# Fitting an antibody to the helices of a sigma factor

A phenylalanine lies among the helices of this site, with isoleucines nearby and a run of acidic side chains alongside. The target is an RNA polymerase sigma-70 factor (ECF subfamily) from Flavobacteriaceae, possibly a single domain of it, and the binder is an antibody Fv. All structures and binding effects here were computed, not measured.

Target: MESKVIDHLFRHHSGKMVSVLTRIFGLAHLEVIEDAVQDTFIQASISWRHKQPDNPEAWLTQAAKNRVLDIFRKLKS

Starting antibody: VH: QVHLVQSGAEVKEPGSSVTVSCKASGGSFSRLAISWVRQAPGQGLEWMGGIYVRFGKVTSAQRFQGRVTFTADESTTTVYMDLSSLRSDDTAVYYCARLSRRGSGSRPGDLVETLDSWGQGTLVTVSS VL: EIVMTQSPATLSLSSGERATLSCRASRSDDGYIAWYQQKPGQAPRLLIYDASTLATGFSARFAGSGSGTEFTLTISSLQSEDSAIYYCQQLRFLGPYTFGQGTKVEIK

This is the structural model for those sequences.
Amino acid sequence: MESKVIDHLFRHHSGKMVSVLTRIFGLAHLEVIEDAVQDTFIQASISWRHKQPDNPEAWLTQAAKNRVLDIFRKLKS
Amino acid sequence: QVHLVQSGAEVKEPGSSVTVSCKASGGSFSRLAISWVRQAPGQGLEWMGGIYVRFGKVTSAQRFQGRVTFTADESTTTVYMDLSSLRSDDTAVYYCARLSRRGSGSRPGDLVETLDSWGQGTLVTVSS
Amino acid sequence: EIVMTQSPATLSLSSGERATLSCRASRSDDGYIAWYQQKPGQAPRLLIYDASTLATGFSARFAGSGSGTEFTLTISSLQSEDSAIYYCQQLRFLGPYTFGQGTKVEIK
Repeated sequence: MESKVIDHLFRHHSGKMVSVLTRIFGLAHLEVIEDAVQDTFIQASISWRHKQPDNPEAWLTQAAKNRVLDIFRKLKS
Repeated sequence: QVHLVQSGAEVKEPGSSVTVSCKASGGSFSRLAISWVRQAPGQGLEWMGGIYVRFGKVTSAQRFQGRVTFTADESTTTVYMDLSSLRSDDTAVYYCARLSRRGSGSRPGDLVETLDSWGQGTLVTVSS
Repeated sequence: EIVMTQSPATLSLSSGERATLSCRASRSDDGYIAWYQQKPGQAPRLLIYDASTLATGFSARFAGSGSGTEFTLTISSLQSEDSAIYYCQQLRFLGPYTFGQGTKVEIK
């Protein structure tokens, strides 16, 4: 059940997430943003097995933003 | 560019298990996702499943669930497929292929998964 | 379960002819379509992804099209090196990644 929801969101929402994050972080970071978005969907496939969040699209966007920030922090280290 | 090099051909007895290795070079191993596809002699391609290395997330086709296992070893940059309870109809060439993400040409920003780099294949023969 | 059906099974044409290969999905809107070329004794090569985007290293003679349940691969002027088996595939996030049974293209 969760896998069908996540596949639907990947097909229909991942592009919007990339677009939103590109506006926040800049087009120069597109590869990092694409990696972070896919990582977020894989993490959702693990985390949502039992219960998906009340607002899945907002959860995904915030998680991907946090993932981009984590990547930048690791690059600065 | 990722290069995938697989282990050599194997001859196996029915009921035994086989491990096929897929060594990756080039690129970041932790970001790698590998699918496994087999092809019986004279037959088409059959997706078996795969692994997203970073998360250890495994997927498998329903017909192989319970018989196939995918693992990754970061220290050797190698992914493994283990197939158990071999039968003569498991005789096939087994391919590993990189599952990569790409931007969509039809919708900028969208992510599309593809099998864009393939290993050379490993013949597994299960004696009858 | 998605079934990918290719037609014809074999396509025998003369050099220079236009080849048209069909791929039909049993359901619409399920994932993304790719095409692969496989020559004897070789691994498959990614040819087309996202239904119509040509992969690096292939001639513009190859074109993919289609949407919903009907997809087409066209080879505009068949060359001898195009003799191969062509597979369509539907990729869904986290699987399944379902292949069609293939279309063999050969030169008369």

Numbering is sequential along each chain. Antibody residues are marked heavy or light, and all others belong to the target. Each trial was compared with the parent sequence, the best design up to that point.

## 1. Heavy K57P

Under heavy K57P, predicted affinity fell sharply. The CDR-H2 lysine had rested against target I42, but the variant could not be placed reliably. Proline restricts the backbone and may have distorted the loop.

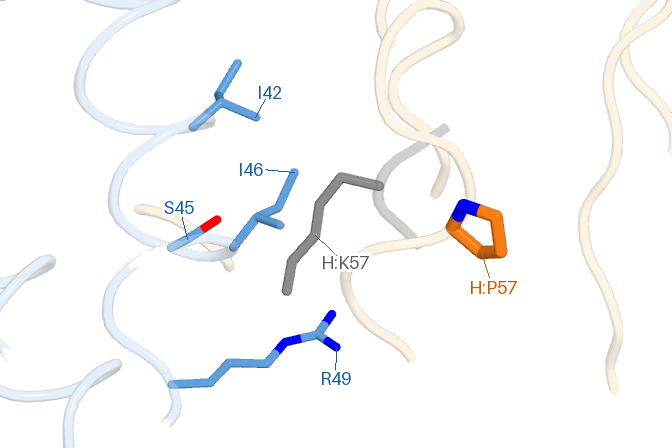
Heavy K57P, laid onto the parent's pose near target I42, S45 and I46, with the old side chain gray, the new one orange and the target blue. Dashes in these pictures mark polar contacts in a single prediction; a bond that most other predictions lack is treated as absent in the text.

## 2. Heavy G103R

Heavy G103R was evaluated for binding, and the prediction was favorable. Glycine in CDR-H3 had only grazed target E34. Arginine lay along L30 and E34 and formed a salt bridge with the latter, probably suiting the spot through both length and charge. Heavy R101 also paired with E34, while losing its hydrogen bond to Q38. This became the parent sequence.

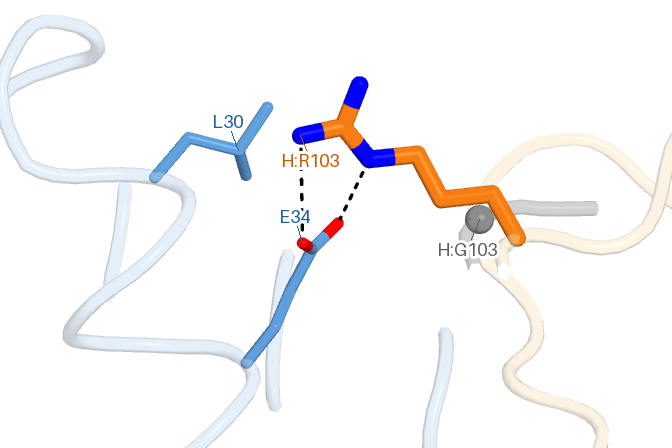
Heavy G103R beside target L30 and E34.

## 3. Heavy Y52F

With heavy Y52F, the modelled interface became much weaker. Either ring sat against target I42 from CDR-H2. Elsewhere, heavy L111 lost V37, light R92 stopped packing against D7, and heavy R54 neared the like-charged K74. The contacts did not clearly explain why removing a hydroxyl cost so much.

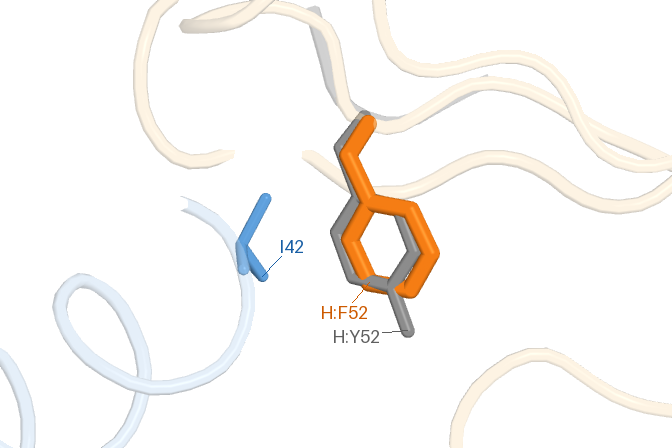
Heavy Y52F beside target I42.

## 4. Heavy F55P

Heavy F55P appeared detrimental to predicted binding. The CDR-H2 phenylalanine had covered target D39, I42, Q43 and I46, whereas proline reached only I42. Losing that broad cover was the likely cost, and the parent sequence stayed.

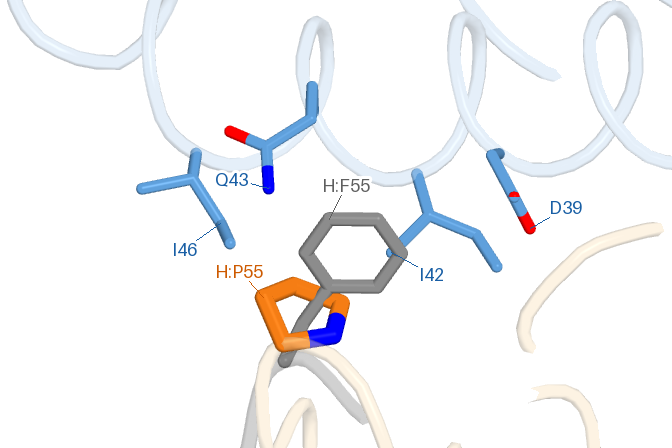
Heavy F55P with target D39, I42, Q43 and I46.

## 5. Heavy Y52F + E113F

Under heavy Y52F + E113F, predicted affinity rose. Heavy F52 stayed on target I42. In CDR-H3, heavy 113 traded a hydrogen bond to Q38 for ring contact with F10, and heavy R101 regained its bond to Q38 but lost its salt bridge to E34. Since Y52F alone had fared badly, E113F probably drove the gain, at least in this pairing. Both swaps were carried forward.

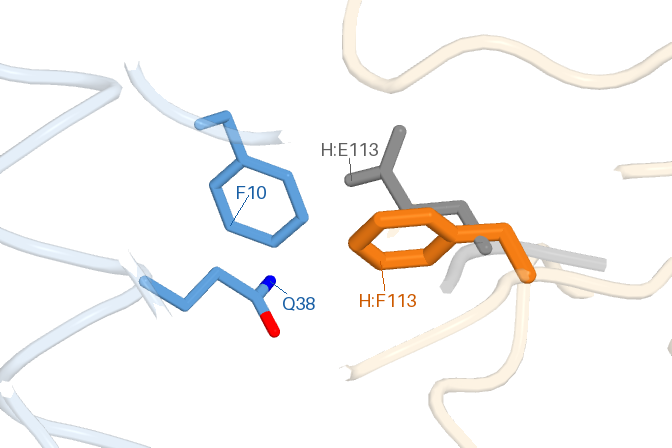
Heavy E113F with target F10 and Q38.

## 6. Heavy K57Y + D110S

The computed verdict on heavy K57Y + D110S was unfavorable. Tyrosine kept the lysine's contacts with target I42 and I46 and added S45. In CDR-H3, aspartate had brushed R11 and G15, and serine brushed only G15. Each swap removed a charge, but neither could be blamed individually.

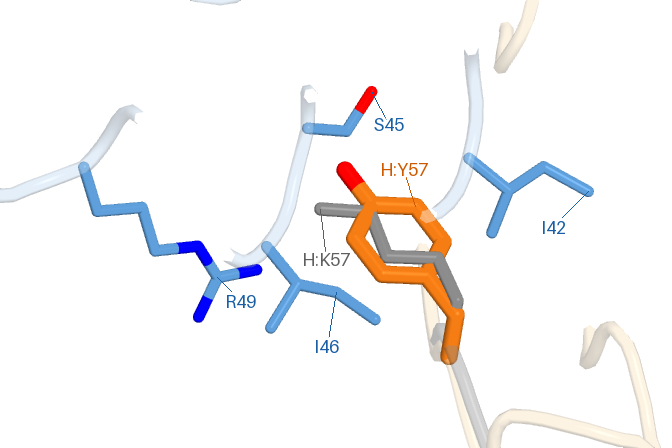
Heavy K57Y near target I42, S45 and I46.

## 7. Light L94K

With light L94K, the modelled interface weakened. The CDR-L3 leucine had leaned on target I6. Lysine kept that contact and added S3, S45, a salt bridge to E2 and a backbone hydrogen bond to D7. These gains left the result unexplained, though partly burying a charge beside I6 may have been costly.

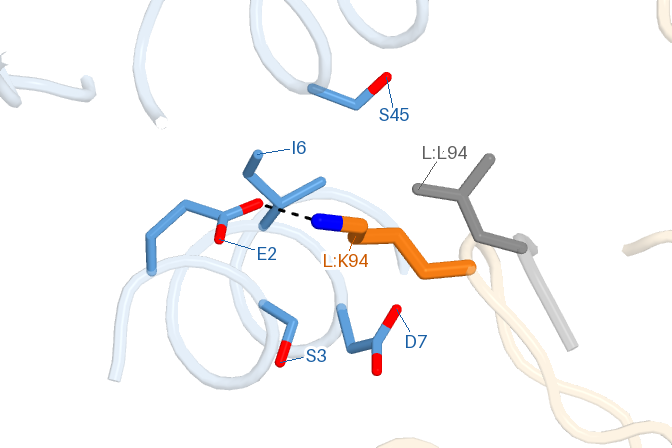
Light L94K among target E2, S3, I6, D7 and S45.

## 8. Heavy F113A

Heavy F113A appeared inconsequential for predicted binding. Alanine lost the contact with target F10, while heavy R101 exchanged its Q38 hydrogen bond for a salt bridge to E34. The earlier gain may therefore have owed more to removing glutamate near an acidic surface than to adding a ring. The parent sequence kept phenylalanine.

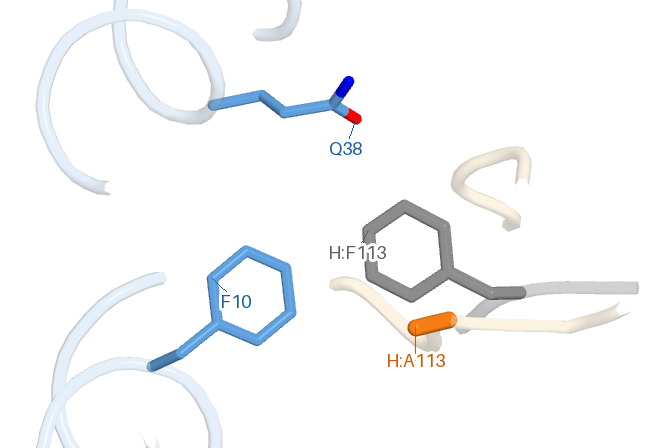
Heavy F113A with target F10 and Q38.

## 9. Heavy R31E

Under heavy R31E, predicted affinity dropped steeply. The CDR-H1 arginine had formed salt bridges with target D35 and D39, despite lying near R67. Glutamate lost both and placed a negative charge beside D39, so attraction presumably turned to repulsion. Heavy R101 picked up D39, but heavy R103 stopped packing against L30 and E34.

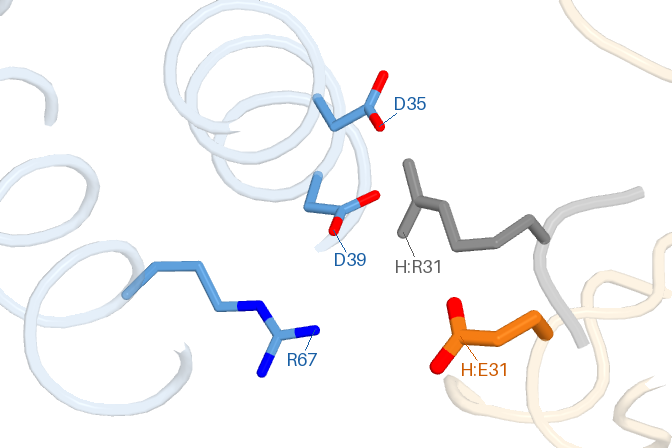
Heavy R31E near target D35, D39 and R67.

## 10. Light Y32T

Light Y32T was assessed for binding, and the prediction was favorable. The CDR-L1 tyrosine had lain against target R11, which threonine hardly reached. Nearby, light D30 gained packing and a hydrogen bond with H8, suggesting that the smaller residue let the loop settle differently. Heavy R107 came close to the like-charged R11. The variant became the parent sequence.

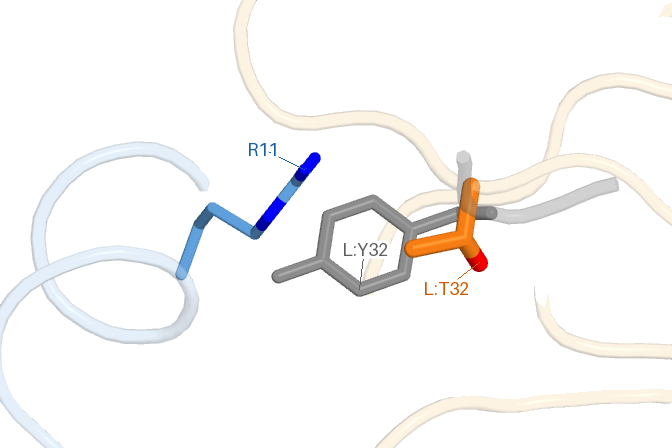
Light Y32T beside target R11.

## 11. Heavy R107S + light R92K

With heavy R107S + light R92K, the modelled interface was about as strong as before. Serine in CDR-H3 removed the positive charge near target R11 and made no lasting contact. Lysine in CDR-L3 lay against D7 as arginine had, preserving length and charge. Neither swap was kept.

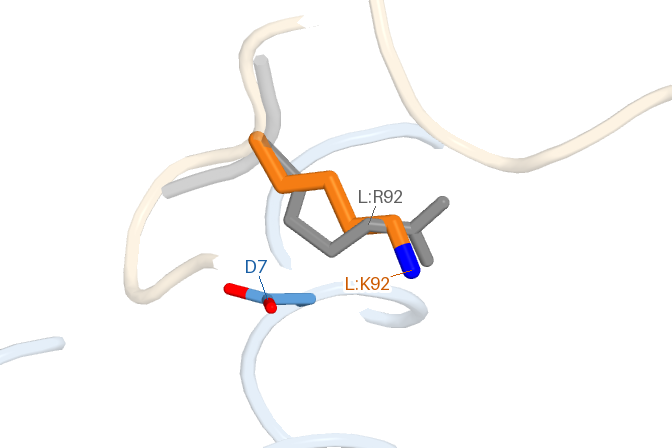
Light R92K beside target D7.

## 12. Heavy R107S

Heavy R107S alone appeared to matter little for predicted binding. Removing the like charge near target R11 again brought no clear benefit, so any repulsion was probably mild. This also suggested that light R92K had been neutral in the previous trial.

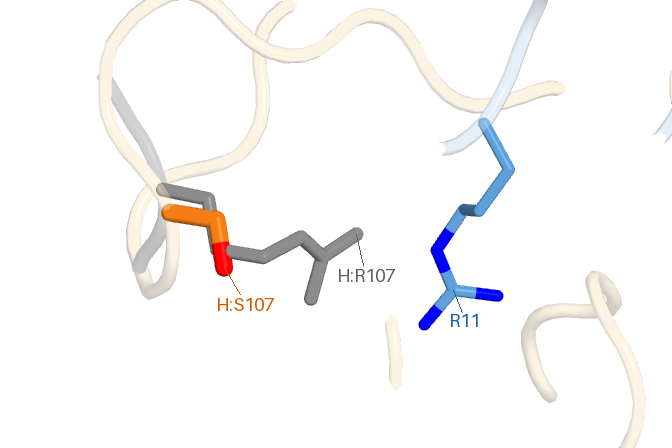
Heavy R107S near target R11.

## 13. Heavy R103F + L111I

Under heavy R103F + L111I, predicted affinity declined. Phenylalanine still lay on target L30 and E34 but could not form the salt bridge. Isoleucine, also in CDR-H3, kept the leucine's contact with F10 and lost E34. Both swaps loosened the hold on E34, a plausible cause that could not be divided between them.

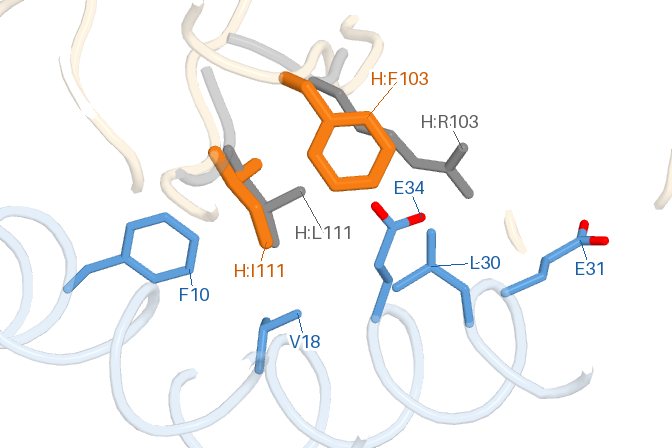
Heavy R103F + L111I with target F10, L30 and E34.

## 14. Heavy G109S

The computed verdict on heavy G109S was neutral. The CDR-H3 glycine had skimmed target G15 and V18, while serine rested on G15 and hydrogen-bonded to S19. Such a bond may merely replace one to water, and the parent sequence stayed.

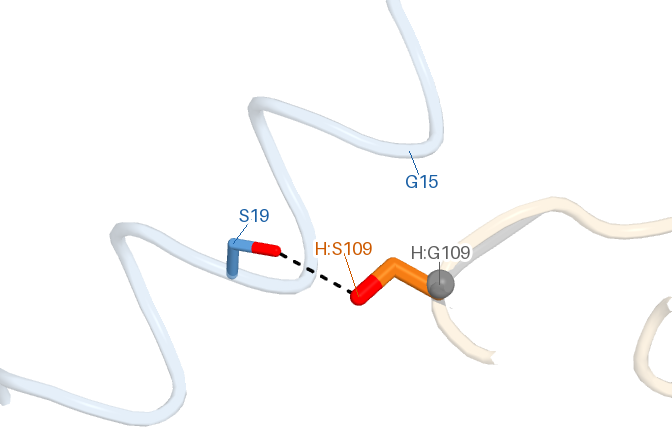
Heavy G109S with target G15 and S19.

## 15. Heavy R101L + light G95H

With heavy R101L + light G95H, the modelled interface became far weaker. Leucine in CDR-H3 touched target F10 and Q38 but gave up the arginine's salt bridge to D35, hydrogen bond to Q38 and packing on E34 and D35. Histidine in CDR-L3 kept the glycine's backbone bond to D7, added another bond there and reached S3 and K4. The lost charge pairing was a plausible cause, but neither swap was tested alone.

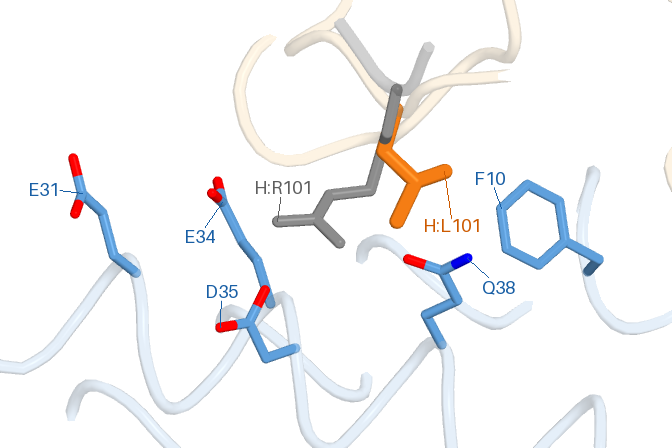
Heavy R101L with target F10, E34, D35 and Q38.

## 16. Heavy R103F + light R92G

Heavy R103F + light R92G appeared strongly detrimental to predicted binding. Phenylalanine still touched target E34 but lost the salt bridge and L30, and glycine scarcely reached D7. Each swap removed an arginine from beside an acidic residue, so either or both could have contributed.

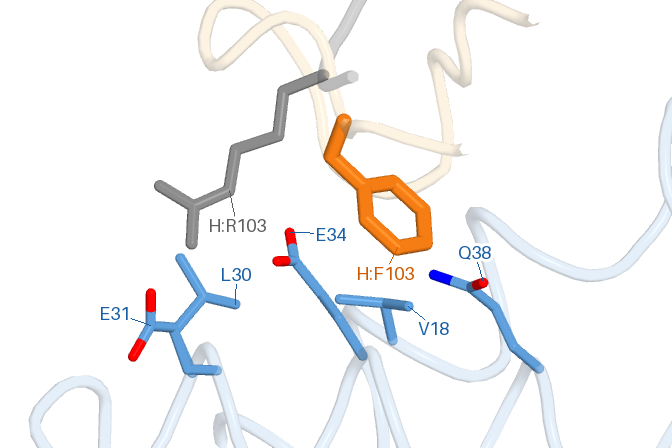
Heavy R103F near target L30 and E34.

## What this target wants

The best design came from trial 10 and carried heavy Y52F + G103R + E113F and light Y32T. It was predicted to bind far better than the start, with a confidently modelled interface.

Final antibody: VH: QVHLVQSGAEVKEPGSSVTVSCKASGGSFSRLAISWVRQAPGQGLEWMGGIFVRFGKVTSAQRFQGRVTFTADESTTTVYMDLSSLRSDDTAVYYCARLSRRRSGSRPGDLVFTLDSWGQGTLVTVSS VL: EIVMTQSPATLSLSSGERATLSCRASRSDDGTIAWYQQKPGQAPRLLIYDASTLATGFSARFAGSGSGTEFTLTISSLQSEDSAIYYCQQLRFLGPYTFGQGTKVEIK

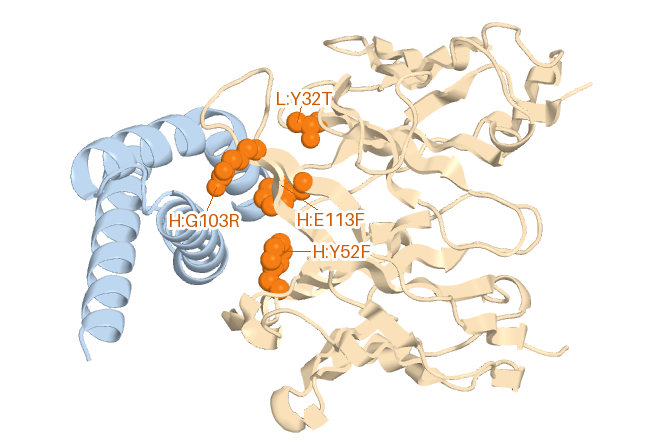
The final complex, with the target pale blue, the binder pale orange and the changed side chains as orange spheres.

The predictions favor positive charge facing target E34, D35 and D39. Arginines at heavy 31 and 103 had the clearest support, with heavy R101 backed by a paired swap and heavy R54 by contacts alone. Beside target D7, light 92 accepted arginine or lysine.

They also favor nonpolar cover for target I6, F10 and I42, supplied by heavy F55, heavy L111, light F93 and light L94, although light F93 was never varied. Heavy 113 did about equally well with phenylalanine or alanine, and light 32 preferred threonine to tyrosine. Heavy 107 and 109 tolerated serine without benefit.

The models argue against proline at heavy 55 or 57, glutamate at heavy 31, lysine at light 94, and heavy Y52F while heavy 113 remains glutamate. Extra contacts alone did not reliably improve predicted binding.